# Binder variants against a DUF3024 domain-containing protein from Microcella

Target sequence: MPIPPDDLLTIGAWARDRVPPAHRAEWRIECEIESRHVTLVEVRSPSNDPGGAWTRSPLVRLRYTGTTALWSIYWRDDRGAFHRYAPFPPTASIGAVLERLDALDDPLLWG

Starting minibinder sequence: HLHDPEYVRLNKEARGDRHTLVFVNIRTGASLTILHDAELQEPYRMRIVQPTYEELAEFFRLAAQAMDELDREHFRAHGRTPRR

Co-folded model of the target and the binder:
Amino acid sequence: MPIPPDDLLTIGAWARDRVPPAHRAEWRIECEIESRHVTLVEVRSPSNDPGGAWTRSPLVRLRYTGTTALWSIYWRDDRGAFHRYAPFPPTASIGAVLERLDALDDPLLWG
Amino acid sequence: HLHDPEYVRLNKEARGDRHTLVFVNIRTGASLTILHDAELQEPYRMRIVQPTYEELAEFFRLAAQAMDELDREHFRAHGRTPRR
């Protein structure tokens, strides 16, 4: 089962809303969808260096398991590999996933 | 004039069977990119940039229309194909 389109709408709008309007010229969160996962990527303009390169830093990955219709959270380690975030059990509600991401102060997820 | 966003489809082709469709609200800069490459194991990839919920819903409607039209053009060009 593919990712529900309504879940993609929810994730996309959530990612936009994380960035205060005053800072959207400086950084944003983009969603990259491949197969059944959504990678949340921080994209930053060069700080105070307009000629510098924009950076792209993957932060978190959300995986949709089509057979169970459940979402899981994956965190990114220092080597760039993604691992299951075990404290959050797989859940059907994308809203619950995003609420957990908003509520977490866990350095494993946000560095 | 605030309520008149323009949604634009940009067809960008690379090589072979690779197709890139970009849907942009040119007033806000929000976008949806869909890459289709038949040579990939997972031939579809998407990138979502700064849309409101409503903008992304409209992008998905436009994408579905574009895919349906391409499917109809394929069937017209090849006649009766075995699909049932």
């Amino acid at each position: 089962m593919p990712i529900p389109p309504d879940d993609l709408l929810t994730i996309g709008a959530w990612a936009r809303d994380r960035v205060p309007p005053a800072h959207r010229a400086e950084w944003r969160i983009e969603c990259e969808i491949e197969s059944r996962h959504v990678t949340l990527v921080e994209v930053r303009s060069p700080s105070n260096d307009p000629g510098g390169a924009w950076t792209r830093s993957p932060l978190v990955r959300l995986r949709y398991t089509g057979t169970t219709a459940l979402w899981s959270i994956y965190w990114r380690d220092d080597r760039g590999a993604f691992h299951r975030y075990a404290p959050f059990p797989p859940t059907a509600s994308i809203g619950a996933v995003l609420e957990r991401l908003d509520a977490l102060d866990d350095p494993l997820l946000w560095g | 004039h605030l309520h008149d966003p323009e949604y634009v489809r940009l067809n960008k082709e690379a090589r072979g069977d690779r197709h890139t469709l970009v849907f942009v609200n040119i007033r806000t800069g929000a976008s949806l990119t869909i890459l289709h490459d038949a040579e990939l194991q997972e031939p579809y990839r998407m990138r979502i940039v700064q849309p409101t919920y409503e903008e992304l819903a409209e992008f998905f409607r436009l994408a579905a229309q574009a895919m349906d039209e391409l499917d109809r053009e394929h069937f017209r060009a090849h006649g009766r194909t075995p699909r049932r």

The structures and binding effects described here, however plausible, are computed predictions and have not been measured.

## The pairing strand and the loop and helix that follow it

Q: How does the starting binder fare with R45Q and T52I together?

A: Predicted binding is greatly reduced. In the starting design, binder Arg45 sits on the strand that pairs with the target and forms a salt bridge with target Glu34, while Thr52, in the following loop, rests against target Arg16. Glutamine removes the charge, and isoleucine puts a larger, nonpolar group beside the target's arginine. The variant cannot be placed reliably on the target, and either mutation could be responsible.

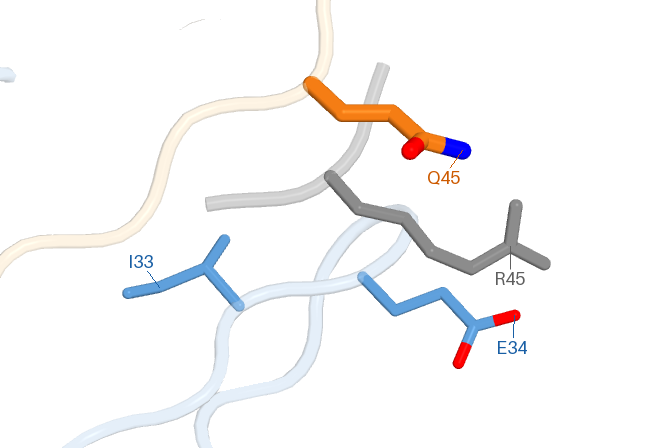
R45Q is shown near target Ile33 and Glu34, with the variant laid onto the earlier design's pose, the old side chain gray, the new one orange and target residues blue. Each close-up shows one of several predicted models, with close polar atoms joined by dashes; a bond that most other predictions lack is treated as absent in the text.

Q: What happens with I48Y and A57K?

A: This design comes out far behind in the prediction. Binder Ile48 makes a backbone hydrogen bond with target Cys31 and fits against Cys31 and Ile33. Ala57, on the binder's helix, touches target Leu9. Both replacements are bigger, and lysine brings a charge to a nonpolar contact. Crowding is plausible, but there is no dependable model of the new complex to show it.

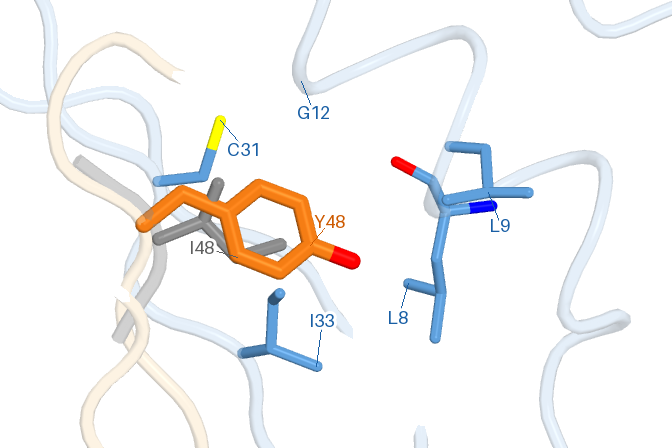
I48Y is shown with target Leu8, Leu9, Gly12, Cys31 and Ile33.

Q: What does P51V do in the binder's loop?

A: It is expected to hurt badly. Binder Pro51 only grazes target Gly12, Ala13 and Arg16, yet with valine no clear binding arrangement emerges. Such light contacts do not explain the loss. Perhaps a branched side chain fits poorly where the loop passes the target's helix.

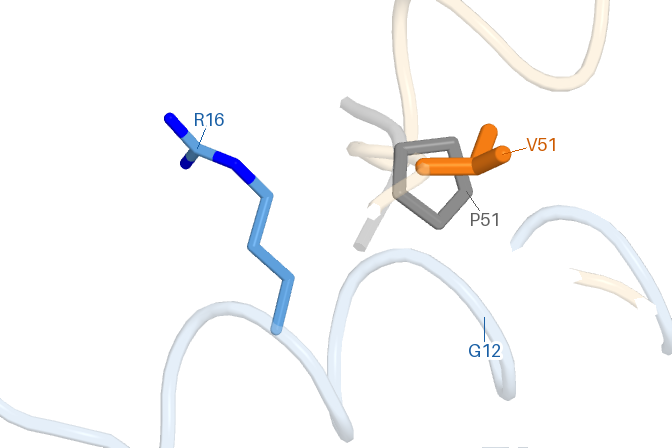
P51V is overlaid on the earlier pose beside target Gly12 and Arg16.

Q: How does L56M, on the binder's helix, compare with the running best?

A: It is far inferior by the score. Binder Leu56 lies against target Leu9, whereas the methionine variant has no trustworthy placement. Both side chains are hydrophobic, which suggests that leucine's compact, branched shape suits this spot better than a longer, more flexible chain.

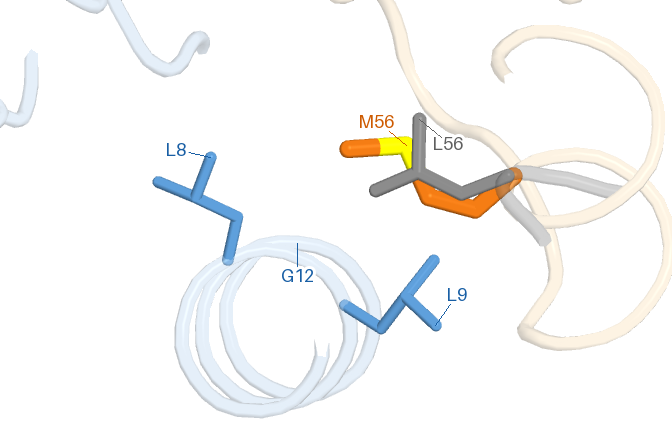
L56M appears with target Leu8, Leu9 and Gly12.

Q: What follows from pairing R45Y with I48G?

A: The pair is predicted to be very harmful. Tyrosine cannot reproduce the salt bridge from binder Arg45 to target Glu34. Glycine removes the binder side chain that covers target Cys31 and Ile33, and it also tends to loosen strands. The new contacts are uncertain, and the effects of the two mutations cannot be separated.

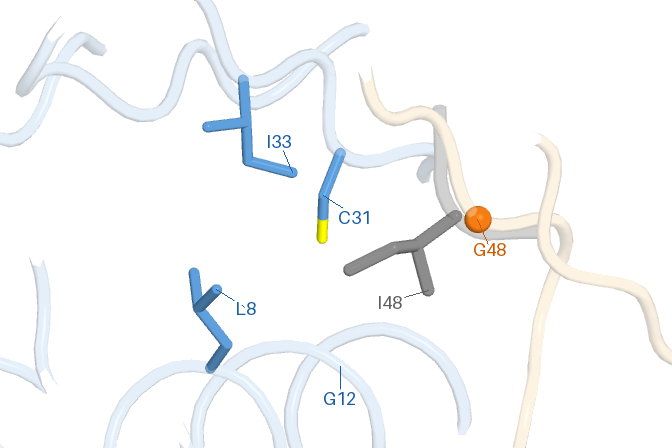
I48G is superimposed on the earlier pose among target Leu8, Gly12, Cys31 and Ile33.

Q: What is the effect of R47V on the pairing strand?

A: Predicted binding is sharply reduced. Binder Arg47 forms salt bridges with target Glu30 and Glu32, although it also lies near the like charge of target Arg56. Valine only brushes target Glu30, Cys31 and Glu32. Elsewhere, binder Arg45 gains a salt bridge to target Glu32, and binder Tyr53 loses contact with target Thr10. Arginine's attraction to the glutamates appears to outweigh the nearby repulsion.

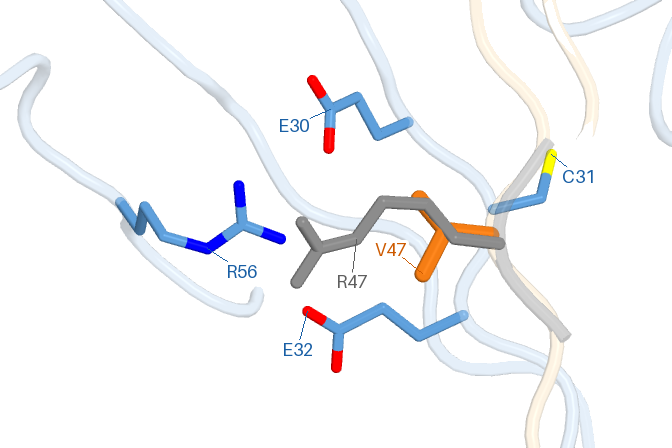
R47V is shown with target Glu30, Cys31, Glu32 and Arg56.

Q: How do T52E and Y53L fare where the binder's loop meets its helix?

A: They come out far behind the starting design, which is still the running best. Binder Thr52 contacts target Arg16, and binder Tyr53 spreads over target Leu9, Thr10 and Ala13. Glutamate could in principle pair with the arginine, but the prediction settles on no reliable complex. The loss of the broad ring, the altered loop or both may be the cause.

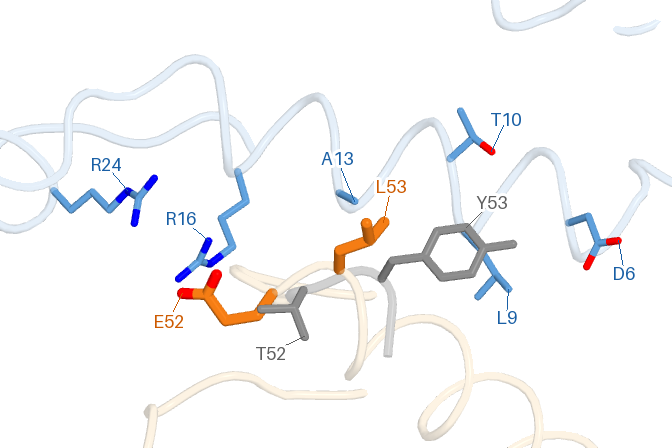
Y53L and T52E are laid onto the earlier pose near target Asp6, Leu9, Thr10, Ala13, Arg16 and Arg24.

## The rim of the interface and the helix face

Q: What does Y44L do near the beginning of the pairing strand?

A: Predicted binding is improved, and this design becomes the running best. Binder Tyr44 makes only glancing contact with target Ser35, and leucine is similarly light against target Ile33, Glu34 and Ser35. Binder Glu42 also stops resting on target Ser35. The contacts offer no clear reason for the gain.

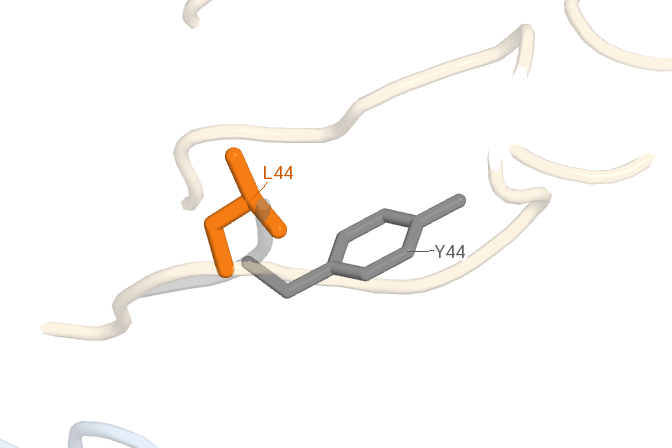
Y44L is shown with no target residue close enough to be drawn.

Q: With Leu44 carried forward, what comes of adding D4L and Y53F?

A: The design comes out ahead in the prediction and takes over as the running best, keeping both mutations. Binder position 4 lies in a loop and has no lasting target contact as either aspartate or leucine. Binder Phe53 covers target Leu9, Thr10 and Ala13 just as tyrosine does, so the hydroxyl seems dispensable on this largely nonpolar patch. The contacts do not explain the gain, and neither mutation can be credited alone.

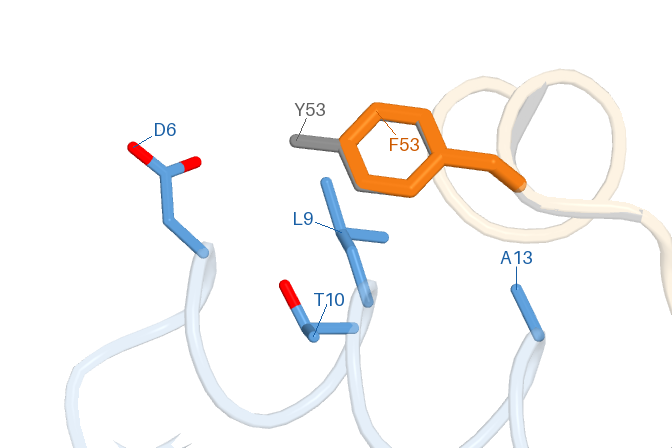
Y53F appears beside target Asp6, Leu9, Thr10 and Ala13.

Q: How does this running best respond to F60V?

A: Predicted binding is essentially unchanged, and the mutation is not kept. Phe60, farther along the binder's helix, lies against target Leu8 and Leu9, while the smaller valine scarcely reaches Leu9. Losing this packing costs little, which suggests that a visible hydrophobic contact need not be an important one.

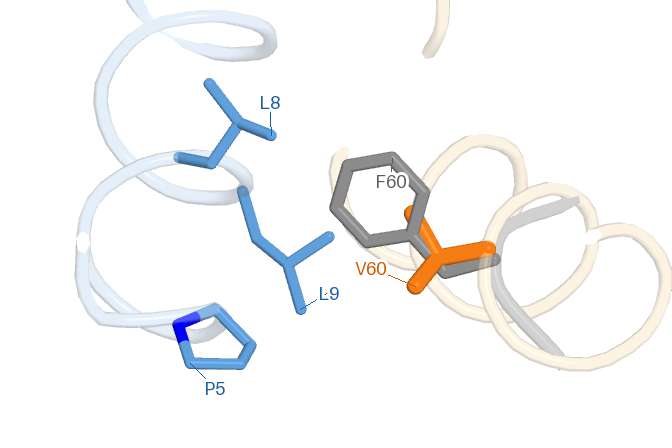
F60V is shown with target Pro5, Leu8 and Leu9.

Q: What about F53Y combined with F60L?

A: The pair is predicted to be harmless but no improvement, so the running best stands. The restored binder Tyr53 covers the same target Leu9, Thr10 and Ala13. Binder Leu60 keeps target Leu9 but gives up Leu8. Position 60 again looks tolerant, and either ring seems acceptable at 53, a further reason not to assign the earlier gain to Y53F alone.

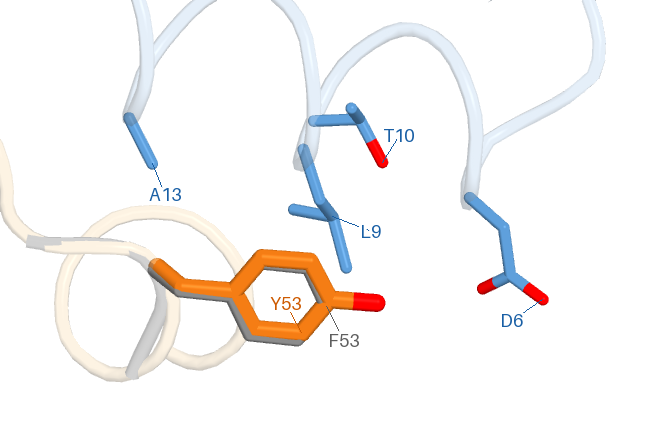
F53Y is drawn with target Asp6, Leu9, Thr10 and Ala13.

## The connecting loop

Q: Where does P51A leave the design?

A: It is about level by the score, and proline stays. Like proline, binder Ala51 skims target Gly12, Ala13 and Arg16. The backbone hydrogen bond that binder Gln50 makes to target Arg16 in the running best is lost, as is the contact of binder Phe53 with target Ala13, at little apparent cost. Set beside P51V in the starting design, this suggests that compactness matters more here than proline's ring.

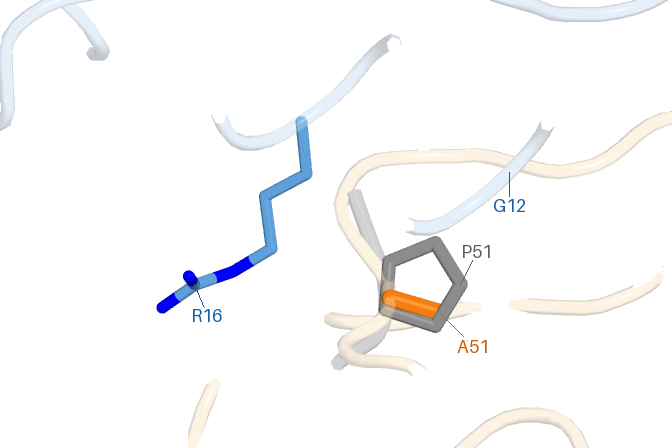
P51A is shown next to target Gly12 and Arg16.

Q: What results from Q50N together with E69T?

A: Predicted binding hardly changes, and neither mutation is carried forward. The shorter binder Asn50 retains the backbone hydrogen bond to target Arg16 but loses glutamine's packing against target Arg28. Position 69, on the binder's helix, has no consistent target contact before or after, and binder Phe60 gains a contact with target Pro5. The packing at position 50 seems expendable, unless the other changes offset its loss.

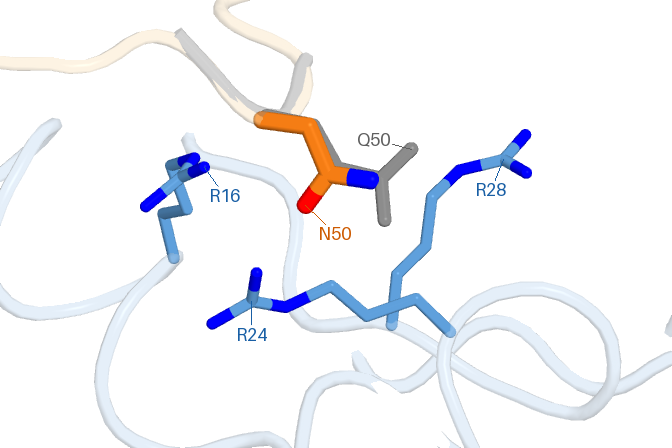
Q50N appears with target Arg16, Arg24 and Arg28.

Q: How does a design with I48R and P51W compare?

A: It is far inferior by the score, and its position on the target is unresolved. Arginine puts a long, charged side chain where binder Ile48 meets the nonpolar target Cys31 and Ile33. Tryptophan adds great bulk where binder Pro51 passes target Gly12 and Ala13. Either could be disruptive, in line with earlier designs at these positions, but neither is isolated here.

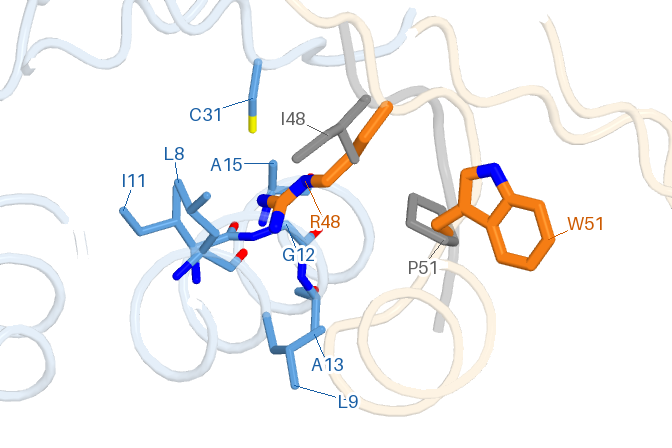
I48R and P51W are overlaid on the earlier pose among target Leu8, Leu9, Ile11, Gly12, Ala13, Ala15 and Cys31.

## The two faces of the pairing strand

Q: What do L44F and R47I do together?

A: They are expected to hurt a great deal. Binder Phe44, like leucine, stays at the fringe of target Ile33, Glu34 and Ser35. In the running best, binder Arg47 forms a salt bridge with target Glu30 and lies against Glu32, whereas isoleucine makes only faint contact with these residues and Cys31. Binder Phe60 newly reaches target Pro5. The resemblance to R47V points to the lost arginine, though L44F may contribute.

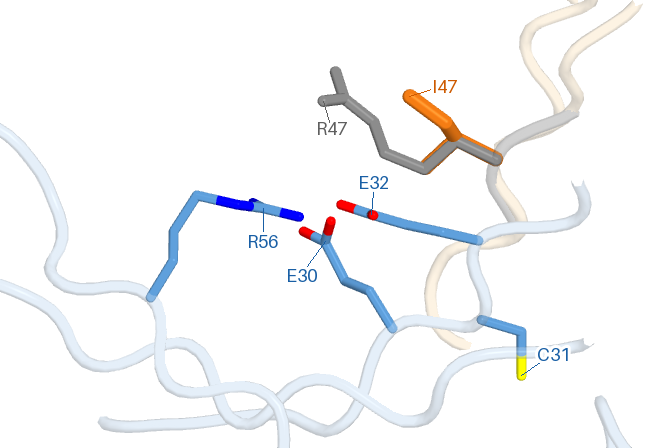
R47I is shown with target Glu30, Cys31, Glu32 and Arg56.

Q: What is the outcome of V49Y?

A: Predicted binding is much reduced. Binder Val49 sits against target Arg28 and Glu30, and tyrosine contacts the same residues. The neighboring binder Gln50 shifts its packing from target Arg28 to Arg16. These modest changes do not account for so large a loss, though the bulky ring may strain the fit at the end of the strand.

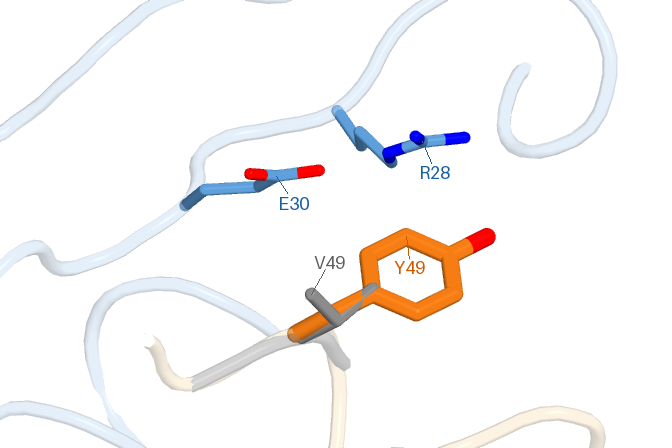
V49Y is drawn beside target Arg28 and Glu30.

Q: How does M46N fare?

A: It is predicted to be very harmful. Binder Met46 makes a backbone hydrogen bond with target Ile33 and also nestles against that residue. With asparagine, no reliable complex is obtained. Asparagine could make the same backbone bond, so the likely problem is its short, polar side chain, which offers little hydrophobic cover and is less suited to a strand.

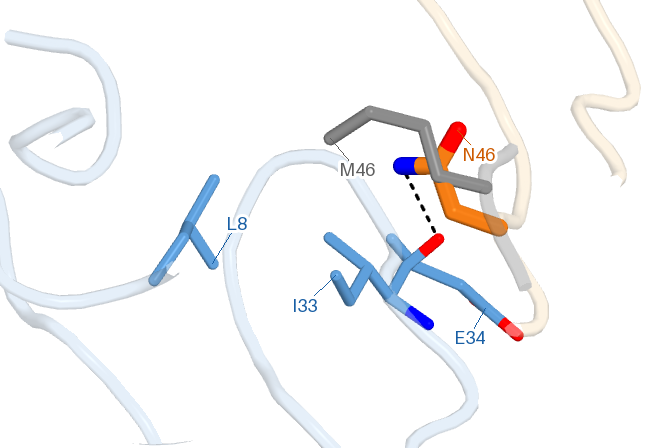
M46N appears with target Leu8, Ile33 and Glu34.

## The whole interface

The best design overall carries D4L, Y44L and Y53F, and it comes out far ahead of the starting design in the prediction, with a confidently modelled interface.

Best design sequence: HLHLPEYVRLNKEARGDRHTLVFVNIRTGASLTILHDAELQEPLRMRIVQPTFEELAEFFRLAAQAMDELDREHFRAHGRTPRR

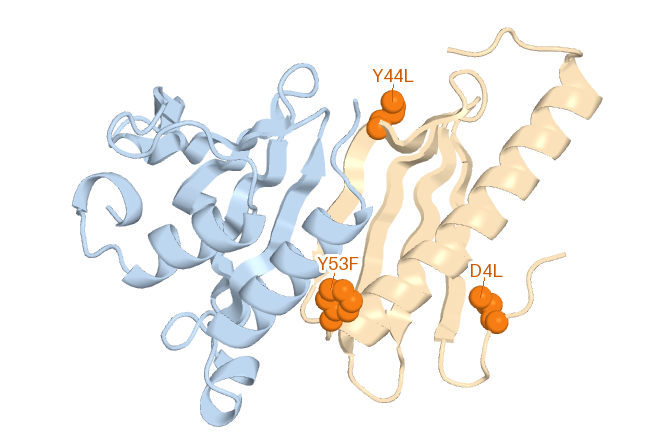
The whole final complex is shown with the target pale blue, the binder pale orange and the side chains that differ from the start as orange spheres.

The predictions favor a binder strand that pairs with the target's strand, with backbone hydrogen bonds from binder Met46 and Ile48 to target Ile33 and Cys31, respectively. Hydrophobic side chains of about this size appear to suit both positions, although Ile48 is only ever changed alongside another residue. On the strand's other face, the predictions favor arginine at binder position 47, reaching target Glu30 and Glu32, and a compact valine at 49. Binder Arg45 lies against target Glu34, but its own contribution is untested. At the rim, leucine is preferred to tyrosine at binder position 44.

Against the target's helix, the predictions favor a nonpolar cluster around target Leu9, made of an aromatic ring at binder position 53, leucine at 56 and alanine at 57. Among these, only Leu56 is tested on its own. Binder position 60 accepts phenylalanine, valine or leucine. In the binder's loop, glutamine or asparagine appears to serve at 50 and proline or alanine at 51, while Thr52 rests on target Arg16.

By these predictions, the binder changes to avoid are a short polar residue at 46, a branched hydrophobic residue in place of Arg47, a large ring at 49, methionine at 56 and a branched or bulky residue at 51. Designs with glycine, tyrosine or arginine at 48 also all fall far behind, so isoleucine is the favored choice there.